Mutating a nanobody against an HPr domain-containing protein

The starting design is a 124-residue nanobody that sits against a helix and adjoining loop of an HPr domain-containing protein from Eubacteriales. All structures and binding effects here are computed, and none of these nanobodies has been made or tested.

Target sequence: MQSFKFIVKDPVGFHARPVSKLVQEALAFQSNITLKFFDTSVNLKSIFSVLALAVPTNSQIEIIVDGIDEASAIDHLKKILESL

Starting nanobody: QVQLQESGGGLEQAGDSLRLSCAASGLISSNAIMGWFRQAPGKEREFVAYINLSDGSTYYTNSVKGRFTISRDNAKNTVYLQMNSLKPEDTAVYYCAREDYYRYGGRTTTILYWGQGTQVTVSS

The two are predicted to dock like this:
Amino acid sequence: MQSFKFIVKDPVGFHARPVSKLVQEALAFQSNITLKFFDTSVNLKSIFSVLALAVPTNSQIEIIVDGIDEASAIDHLKKILESL
Amino acid sequence: QVQLQESGGGLEQAGDSLRLSCAASGLISSNAIMGWFRQAPGKEREFVAYINLSDGSTYYTNSVKGRFTISRDNAKNTVYLQMNSLKPEDTAVYYCAREDYYRYGGRTTTILYWGQGTQVTVSS
Repeated sequence: MQSFKFIVKDPVGFHARPVSKLVQEALAFQSNITLKFFDTSVNLKSIFSVLALAVPTNSQIEIIVDGIDEASAIDHLKKILESL
Repeated sequence: QVQLQESGGGLEQAGDSLRLSCAASGLISSNAIMGWFRQAPGKEREFVAYINLSDGSTYYTNSVKGRFTISRDNAKNTVYLQMNSLKPEDTAVYYCAREDYYRYGGRTTTILYWGQGTQVTVSS
């Protein structure tokens, strides 16, 4: 199990467009992928679930990855989040 | 593709009840999540509730917990939102949404579909 923290930089926060991109990239991996925001954790493989969090701009999130391909998933998701 | 048709919106008084319906049609996957977002004038679209159509599990935003109930009729591909104890703060356009999963070129992808919206107005 590996994890990393990230600060959302998009001025609108985690809205439908960046969330859709992030979720689509997460779906490529076999690992369980969780997005944590404060005390709430959701499946990063569901656009609906991530939008339900309504993560605002300048908020810290944590991505938690657990599975056989967790190292590759962590590296890829870091790049995706930085490019949003 | 998938089309979503909301119905049941209207004008209500605070404390009243209203039931919204959302019927899905088109190419329907068996593994989907359906639910509701709402958008008040001048505000961003916010999450209200969803139901996982495979196992029936539900999730609600805090401001509607205990007042709203989401349910499903899988035979009709329809989801309902029972809205009890309505408040003026519930005034919004309510959008049905559906998330489907598809295998595409050996990988899984997801698509989020939106309805056109139905107006709910709650007066004090």

Numbering runs sequentially along each chain, without an antibody numbering scheme. The nanobody's Ile33, Phe37, Phe47, Tyr50, Ala97, Glu99 and Leu112 surround the target's Phe48, while its CDR3 loop also reaches the target's Gln24, Leu27, Lys45, Ser46 and Ile47. Each variant mutates the running best, initially this design, and is compared with it.

Q: What happens with Ala97Lys and Tyr101Met together, both in CDR3?

A: Ala97 touches the target's Phe48, and Tyr101 rests on its Leu27 and hydrogen-bonds to its Lys45 backbone. The modelled interface deteriorates. Lys97 still meets Phe48, but Met101 only grazes the target's Asn43, and the nanobody shifts, costing its Thr110 several contacts. Methionine cannot replace the tyrosine hydroxyl, though either mutation could be responsible.

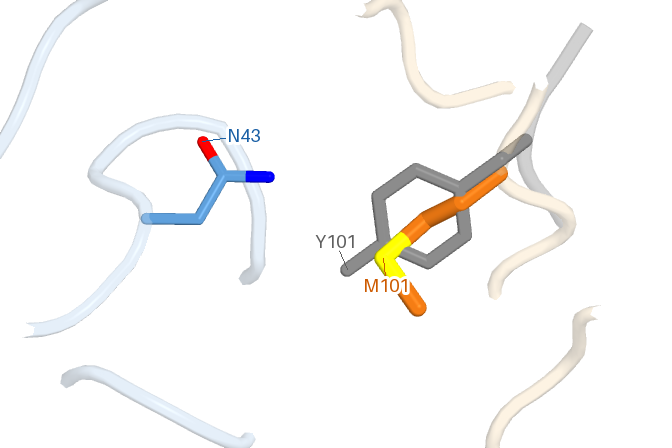
Tyr101Met near Asn43, with the old binder overlaid on the new pose, the old side chain gray, the new one orange and target residues blue. Dashes in these pictures mark polar contacts in a single prediction; a bond that most other predictions lack is treated as absent in the text.

Q: How does Tyr101Asp fare alone?

A: It replaces the ring lying on the target's Leu27 with a short acid, and scores below the running best. Asp101 scarcely reaches the target's Asn43, and the pose moves. Aspartate probably lacks the length and nonpolar surface to keep tyrosine's contacts.

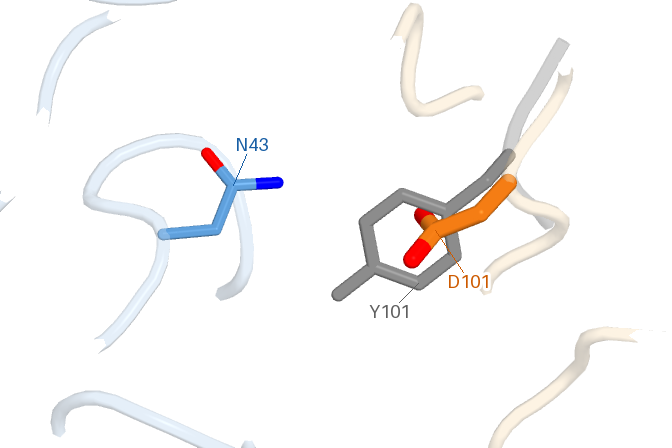
Tyr101Asp near the target's Asn43, with the old binder overlaid on the new pose.

Q: What does Glu99Asn do in CDR3?

A: Glu99 lies against the target's Ser46, Ile47 and Phe48, hydrogen-bonding to the serine and to the backbone of the other two. The variant is a far poorer predicted binder, with no reliable placement on the target. Exposed backbone amides at the start of a helix suit a carboxylate, so a shorter, neutral side chain plausibly removes an anchor.

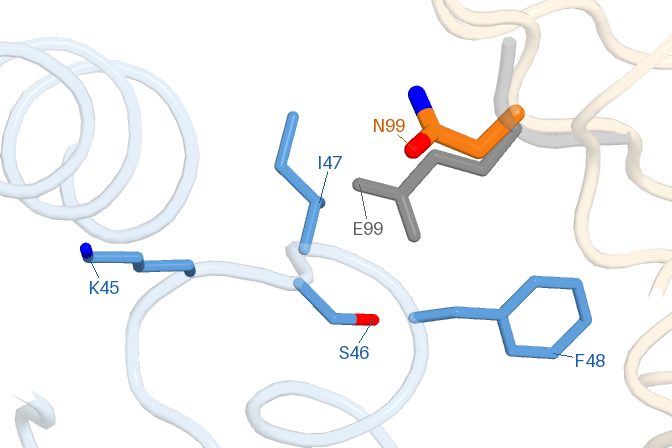
Glu99Asn overlaid on the earlier pose, beside target residues Lys45 to Phe48.

Q: And Glu99Asp?

A: This keeps the charge facing the target's Ser46, Ile47 and Phe48 but shortens the side chain by one carbon. It is expected to hurt. Asp99 retains the hydrogen bonds, yet packs only against Phe48, and the nanobody shifts. The acid appears to preserve the anchor, while glutamate's length allows a better fit around it.

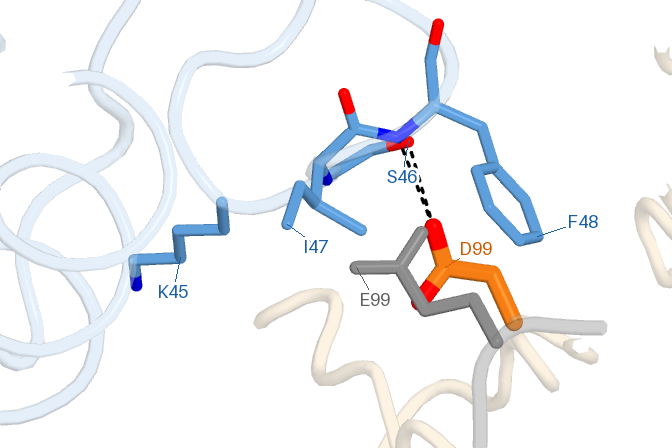
Glu99Asp beside target residues Lys45 to Phe48.

Q: What comes of Gly35Asn in CDR1?

A: Gly35 just brushes the target's Phe48. The modelled interface deteriorates sharply, and no dependable pose emerges. Having no side chain, glycine probably leaves room for the target's ring that asparagine takes away.

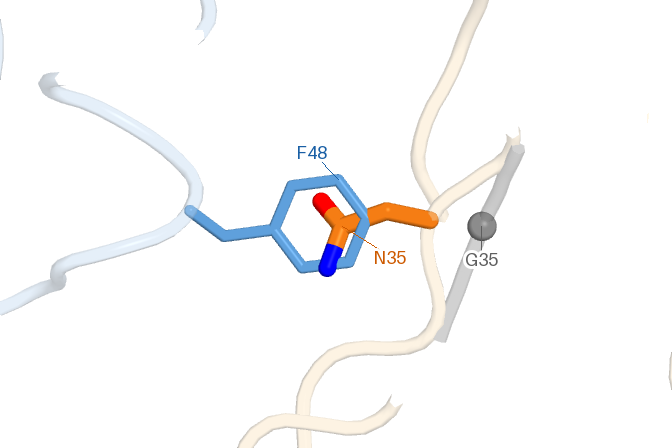
Gly35Asn overlaid on the earlier pose, beside the target's Phe48.

Q: How does Thr110Ser in CDR3 compare?

A: Thr110 packs against the target's Leu27 and Ile47, and its backbone hydrogen-bonds to the target's Gln24. The variant scores below the running best. Ser110 keeps only a faint touch on Leu27, suggesting that threonine's methyl group helps seat the loop on this nonpolar patch.

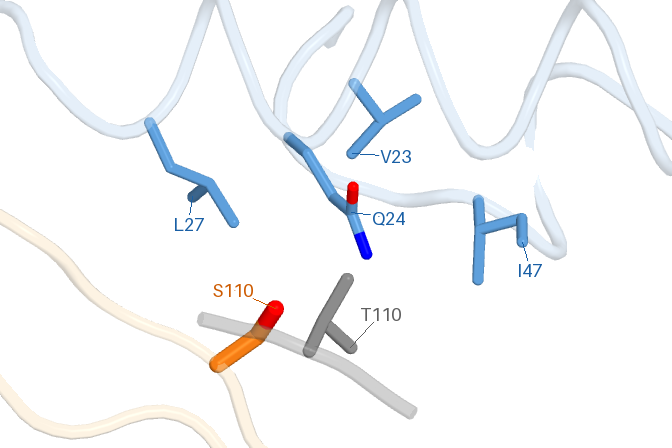
Thr110Ser beside the target's Val23, Gln24, Leu27 and Ile47.

Q: What is the effect of Ile33Val in CDR1?

A: Ile33 borders the target's Phe48, and trimming it gives a poorer predicted binder. Val33 still touches that ring, while the nanobody's Thr110 loses the target's Gln24 and Ile47. The local contact does not explain the result.

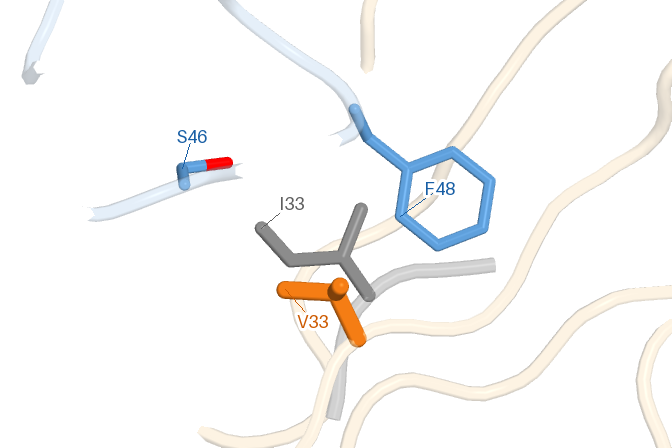
Ile33Val beside the target's Ser46 and Phe48.

Q: What if Thr110Ser is combined with Leu112Gly?

A: Both lie in CDR3, Thr110 meeting the target's Gln24, Leu27 and Ile47, and Leu112 covering its Ile47 and Phe48. The pair is expected to hurt badly, and the complex cannot be placed with confidence. Since Thr110Ser alone does less predicted harm, stripping away leucine's hydrophobic surface likely adds to the loss.

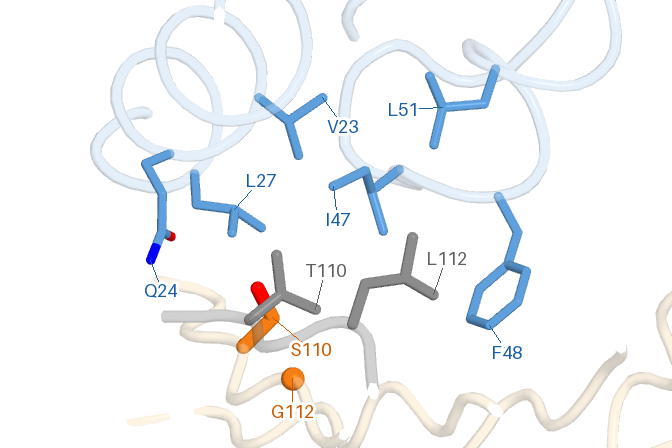
Thr110Ser and Leu112Gly with the target's Gln24, Leu27, Ile47, Phe48 and neighbors.

Q: What follows from Asn52Arg in CDR2?

A: Asn52 has no consistent contact with the target. The modelled interface improves, and this becomes the running best. Arg52 only skims the target's Ser49, but the pose shifts so that the framework's Glu44 forms a salt bridge with the target's Arg17 and a hydrogen bond with its His15. The nanobody's Glu99 gives up its bond to the Phe48 backbone. The benefit probably comes from the new seating, although the contacts do not show why arginine prompts it.

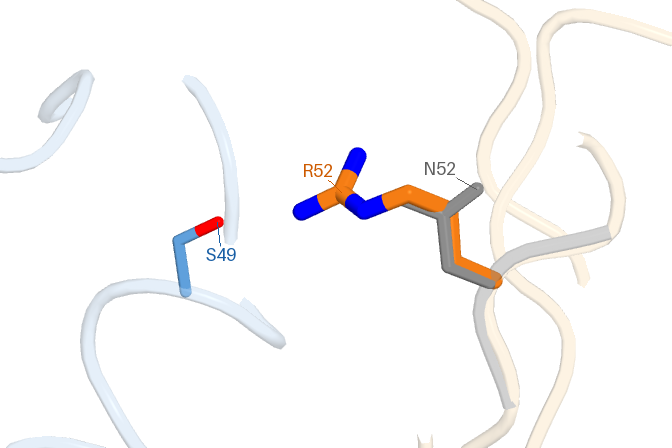
Asn52Arg near the target's Ser49, with the old binder overlaid on the new pose.

Q: How do Glu99His and Arg107Asn fare together?

A: Glu99 now hydrogen-bonds to the target's Ser46 and Ile47 backbone. Arg107, also in CDR3, rests on the target's Gln30, near the like charge of its Lys45. This variant scores far below the running best and has no trustworthy pose. Losing the carboxylate may outweigh any relief of repulsion, but the two effects cannot be separated.

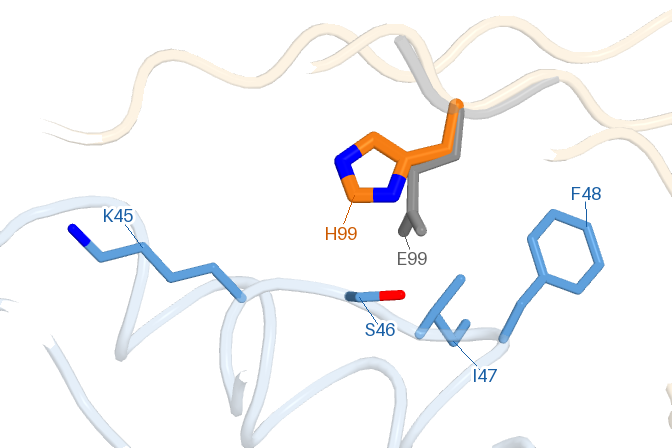
Glu99His overlaid on the earlier pose, beside target residues Lys45 to Phe48.

Q: What about Ile33Leu with Thr110Trp?

A: Ile33 touches the target's Phe48, while Thr110 now lies against the target's Lys45 and hydrogen-bonds to its backbone. The result is a much poorer predicted binder. Leu33 keeps its contact, and Trp110 spreads over the target's Asn43, Lys45 and Ser46 without that hydrogen bond. The nanobody's Tyr101 also loses Ser46. The bulky indole may disrupt this polar edge, though neither mutation is isolated.

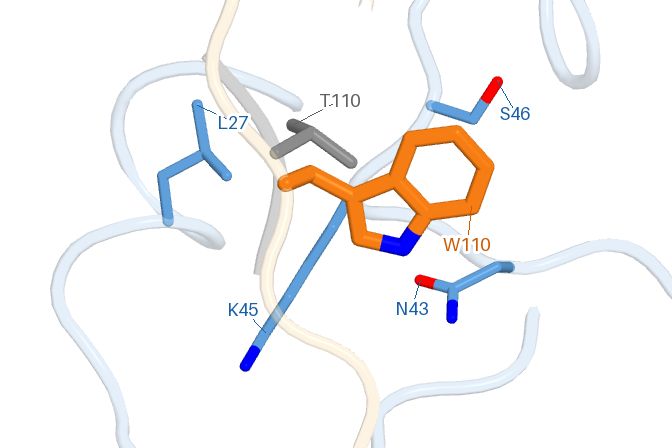
Thr110Trp beside the target's Leu27, Asn43, Lys45 and Ser46.

Q: What does Leu112Val do?

A: In this pose Leu112 packs against the target's Ile47. The mutation is expected to hurt considerably. Val112 hardly reaches Ile47, so being hydrophobic seems insufficient without leucine's length.

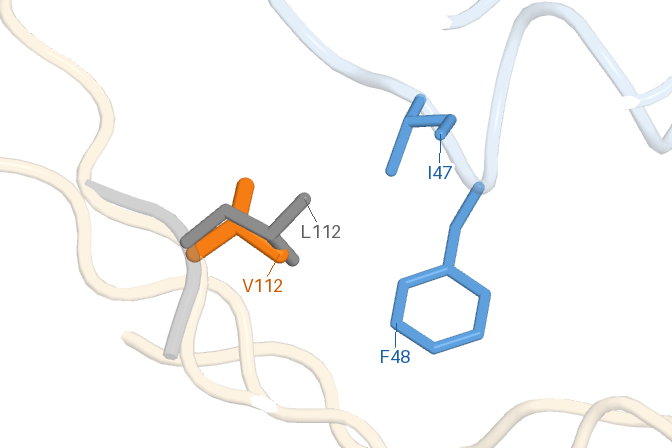
Leu112Val beside the target's Ile47 and Phe48.

Q: How does Tyr101Asn turn out?

A: Tyr101 now lies against the target's Ser46 and hydrogen-bonds to it. The modelled interface deteriorates. Asn101 makes only a glancing contact with the target's Asn43, and is probably too short to take over the bond.

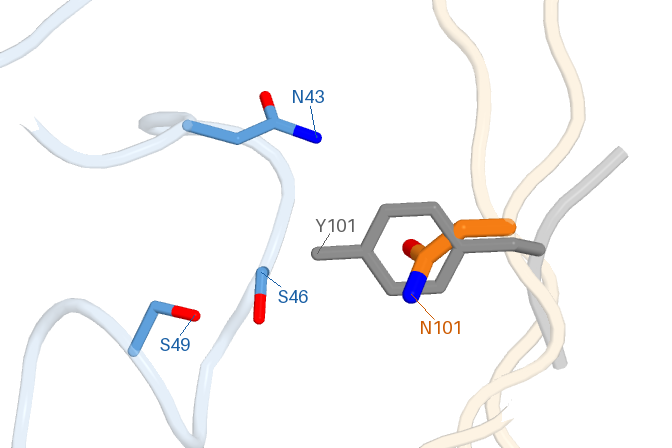
Tyr101Asn beside the target's Asn43, Ser46 and Ser49.

Q: What does Thr110Ser do in the Arg52 background?

A: Here Thr110 both packs on the target's Lys45 and bonds to its backbone. The variant scores far below the running best. Ser110 keeps the bond but loses the packing, and the nanobody's Glu44 and Tyr50 lose the target's His15 and Ala52, respectively. Threonine's methyl group seems to matter in both poses.

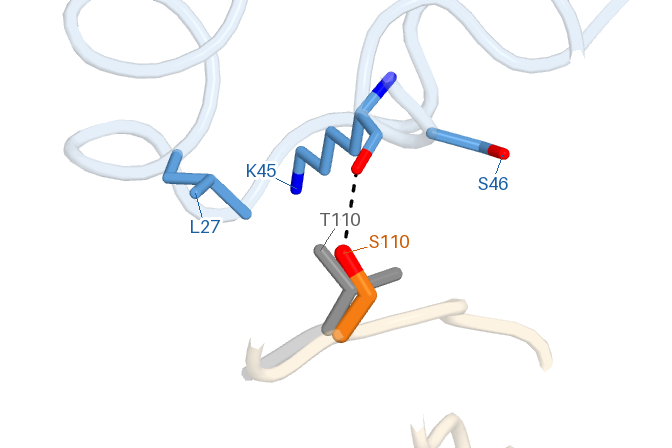
Thr110Ser beside the target's Leu27, Lys45 and Ser46.

Q: What is the effect of Ile33Thr?

A: This puts a smaller, hydroxyl-bearing residue where isoleucine meets the target's Phe48. It is a better predicted binder and is carried forward. Thr33 still touches Phe48, and the nanobody's Thr110 gains packing on the target's Ser46, while its Ala97 and Tyr101 each lose some. Similar-sized valine fares worse in the earlier pose, so polarity or the changed seating may matter, but the contacts leave this unresolved.

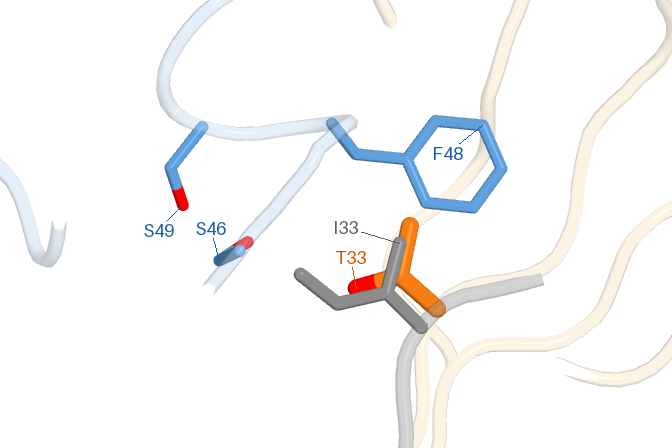
Ile33Thr beside the target's Ser46, Phe48 and Ser49.

Q: What happens with Tyr50Ser and Tyr101Leu together?

A: Tyr50, in CDR2, covers the target's Phe48 and Ala52, and Tyr101 hydrogen-bonds to its Ser46. The pair is expected to help, and both mutations join the running best. Ser50 still touches Phe48, Leu101 merely brushes the target's Asn43, and the nanobody's Ala97 regains Phe48. A smaller residue at position 50 may let the target's ring settle differently, but neither mutation can be credited alone. Tyr101 is evidently replaceable in this combination.

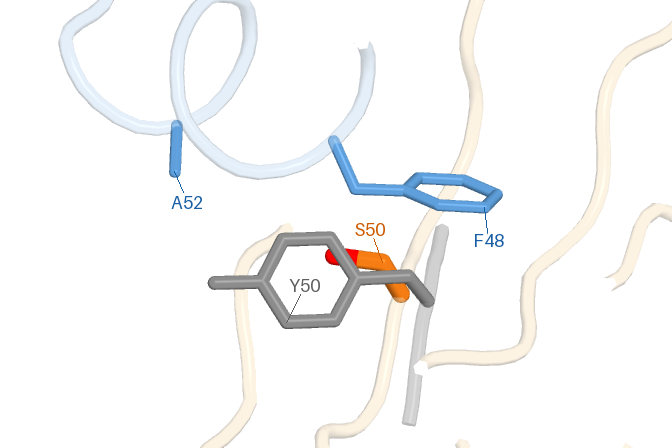
Tyr50Ser beside the target's Phe48 and Ala52.

Q: How do Gly35Ile and Glu99Ala fare together?

A: Gly35 lies just within reach of the target's Phe48, and Glu99 bonds to its Ser46 and Ile47 backbone. The modelled interface deteriorates severely, leaving no credible pose. Crowding the ring and removing the carboxylate are both plausible causes, consistent with earlier variants at these positions.

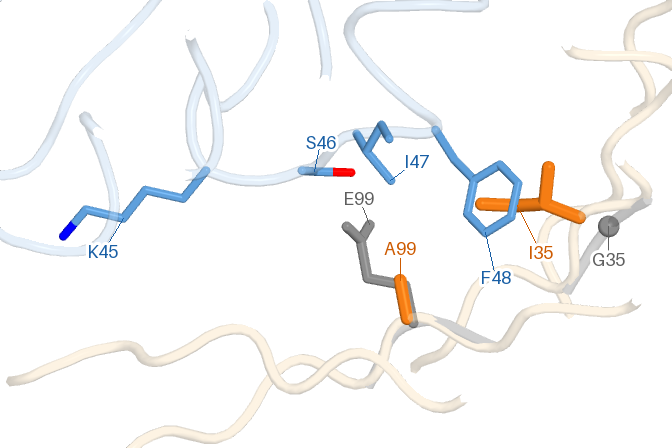
Glu99Ala and Gly35Ile overlaid on the earlier pose, beside target residues Lys45 to Phe48.

The best design overall carries Ile33Thr, Tyr50Ser, Asn52Arg and Tyr101Leu. It is a far better predicted binder than the start, and its interface is modelled with confidence.

Final nanobody: QVQLQESGGGLEQAGDSLRLSCAASGLISSNATMGWFRQAPGKEREFVASIRLSDGSTYYTNSVKGRFTISRDNAKNTVYLQMNSLKPEDTAVYYCAREDLYRYGGRTTTILYWGQGTQVTVSS

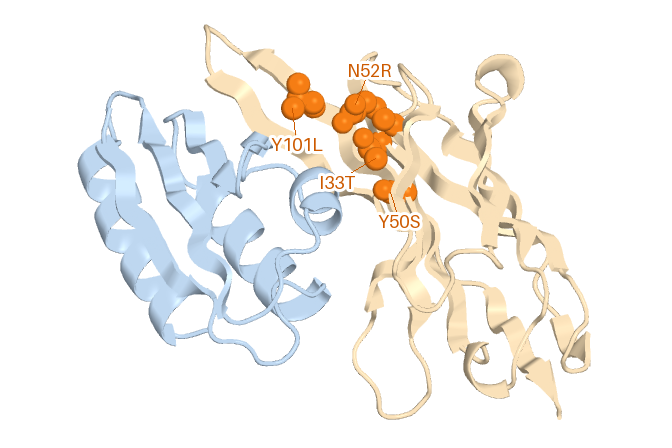
The final complex, with the target pale blue, the binder pale orange and side chains that differ from the start as orange spheres.

The predictions favor a binder that cradles the target's Phe48. The nanobody's Phe37 and Phe47 supply aromatic walls that also reach the target's Leu51, the small Thr33, Ser50 and Ala97 line the site, and Gly35 appears to leave necessary room.

Around this center, they favor glutamate at nanobody position 99 to bond with the target's Ser46 and Ile47 backbone, threonine at 110 to pack on and bond with its Lys45, and leucine at 112 to reach its Ile47. Arginine at 52 accompanies a pose in which the nanobody's Glu44 pairs with the target's Arg17. On the nanobody, the predictions argue against adding a side chain at 35, neutralizing or shortening 99, trimming 110 or 112, and placing a short polar residue at 101.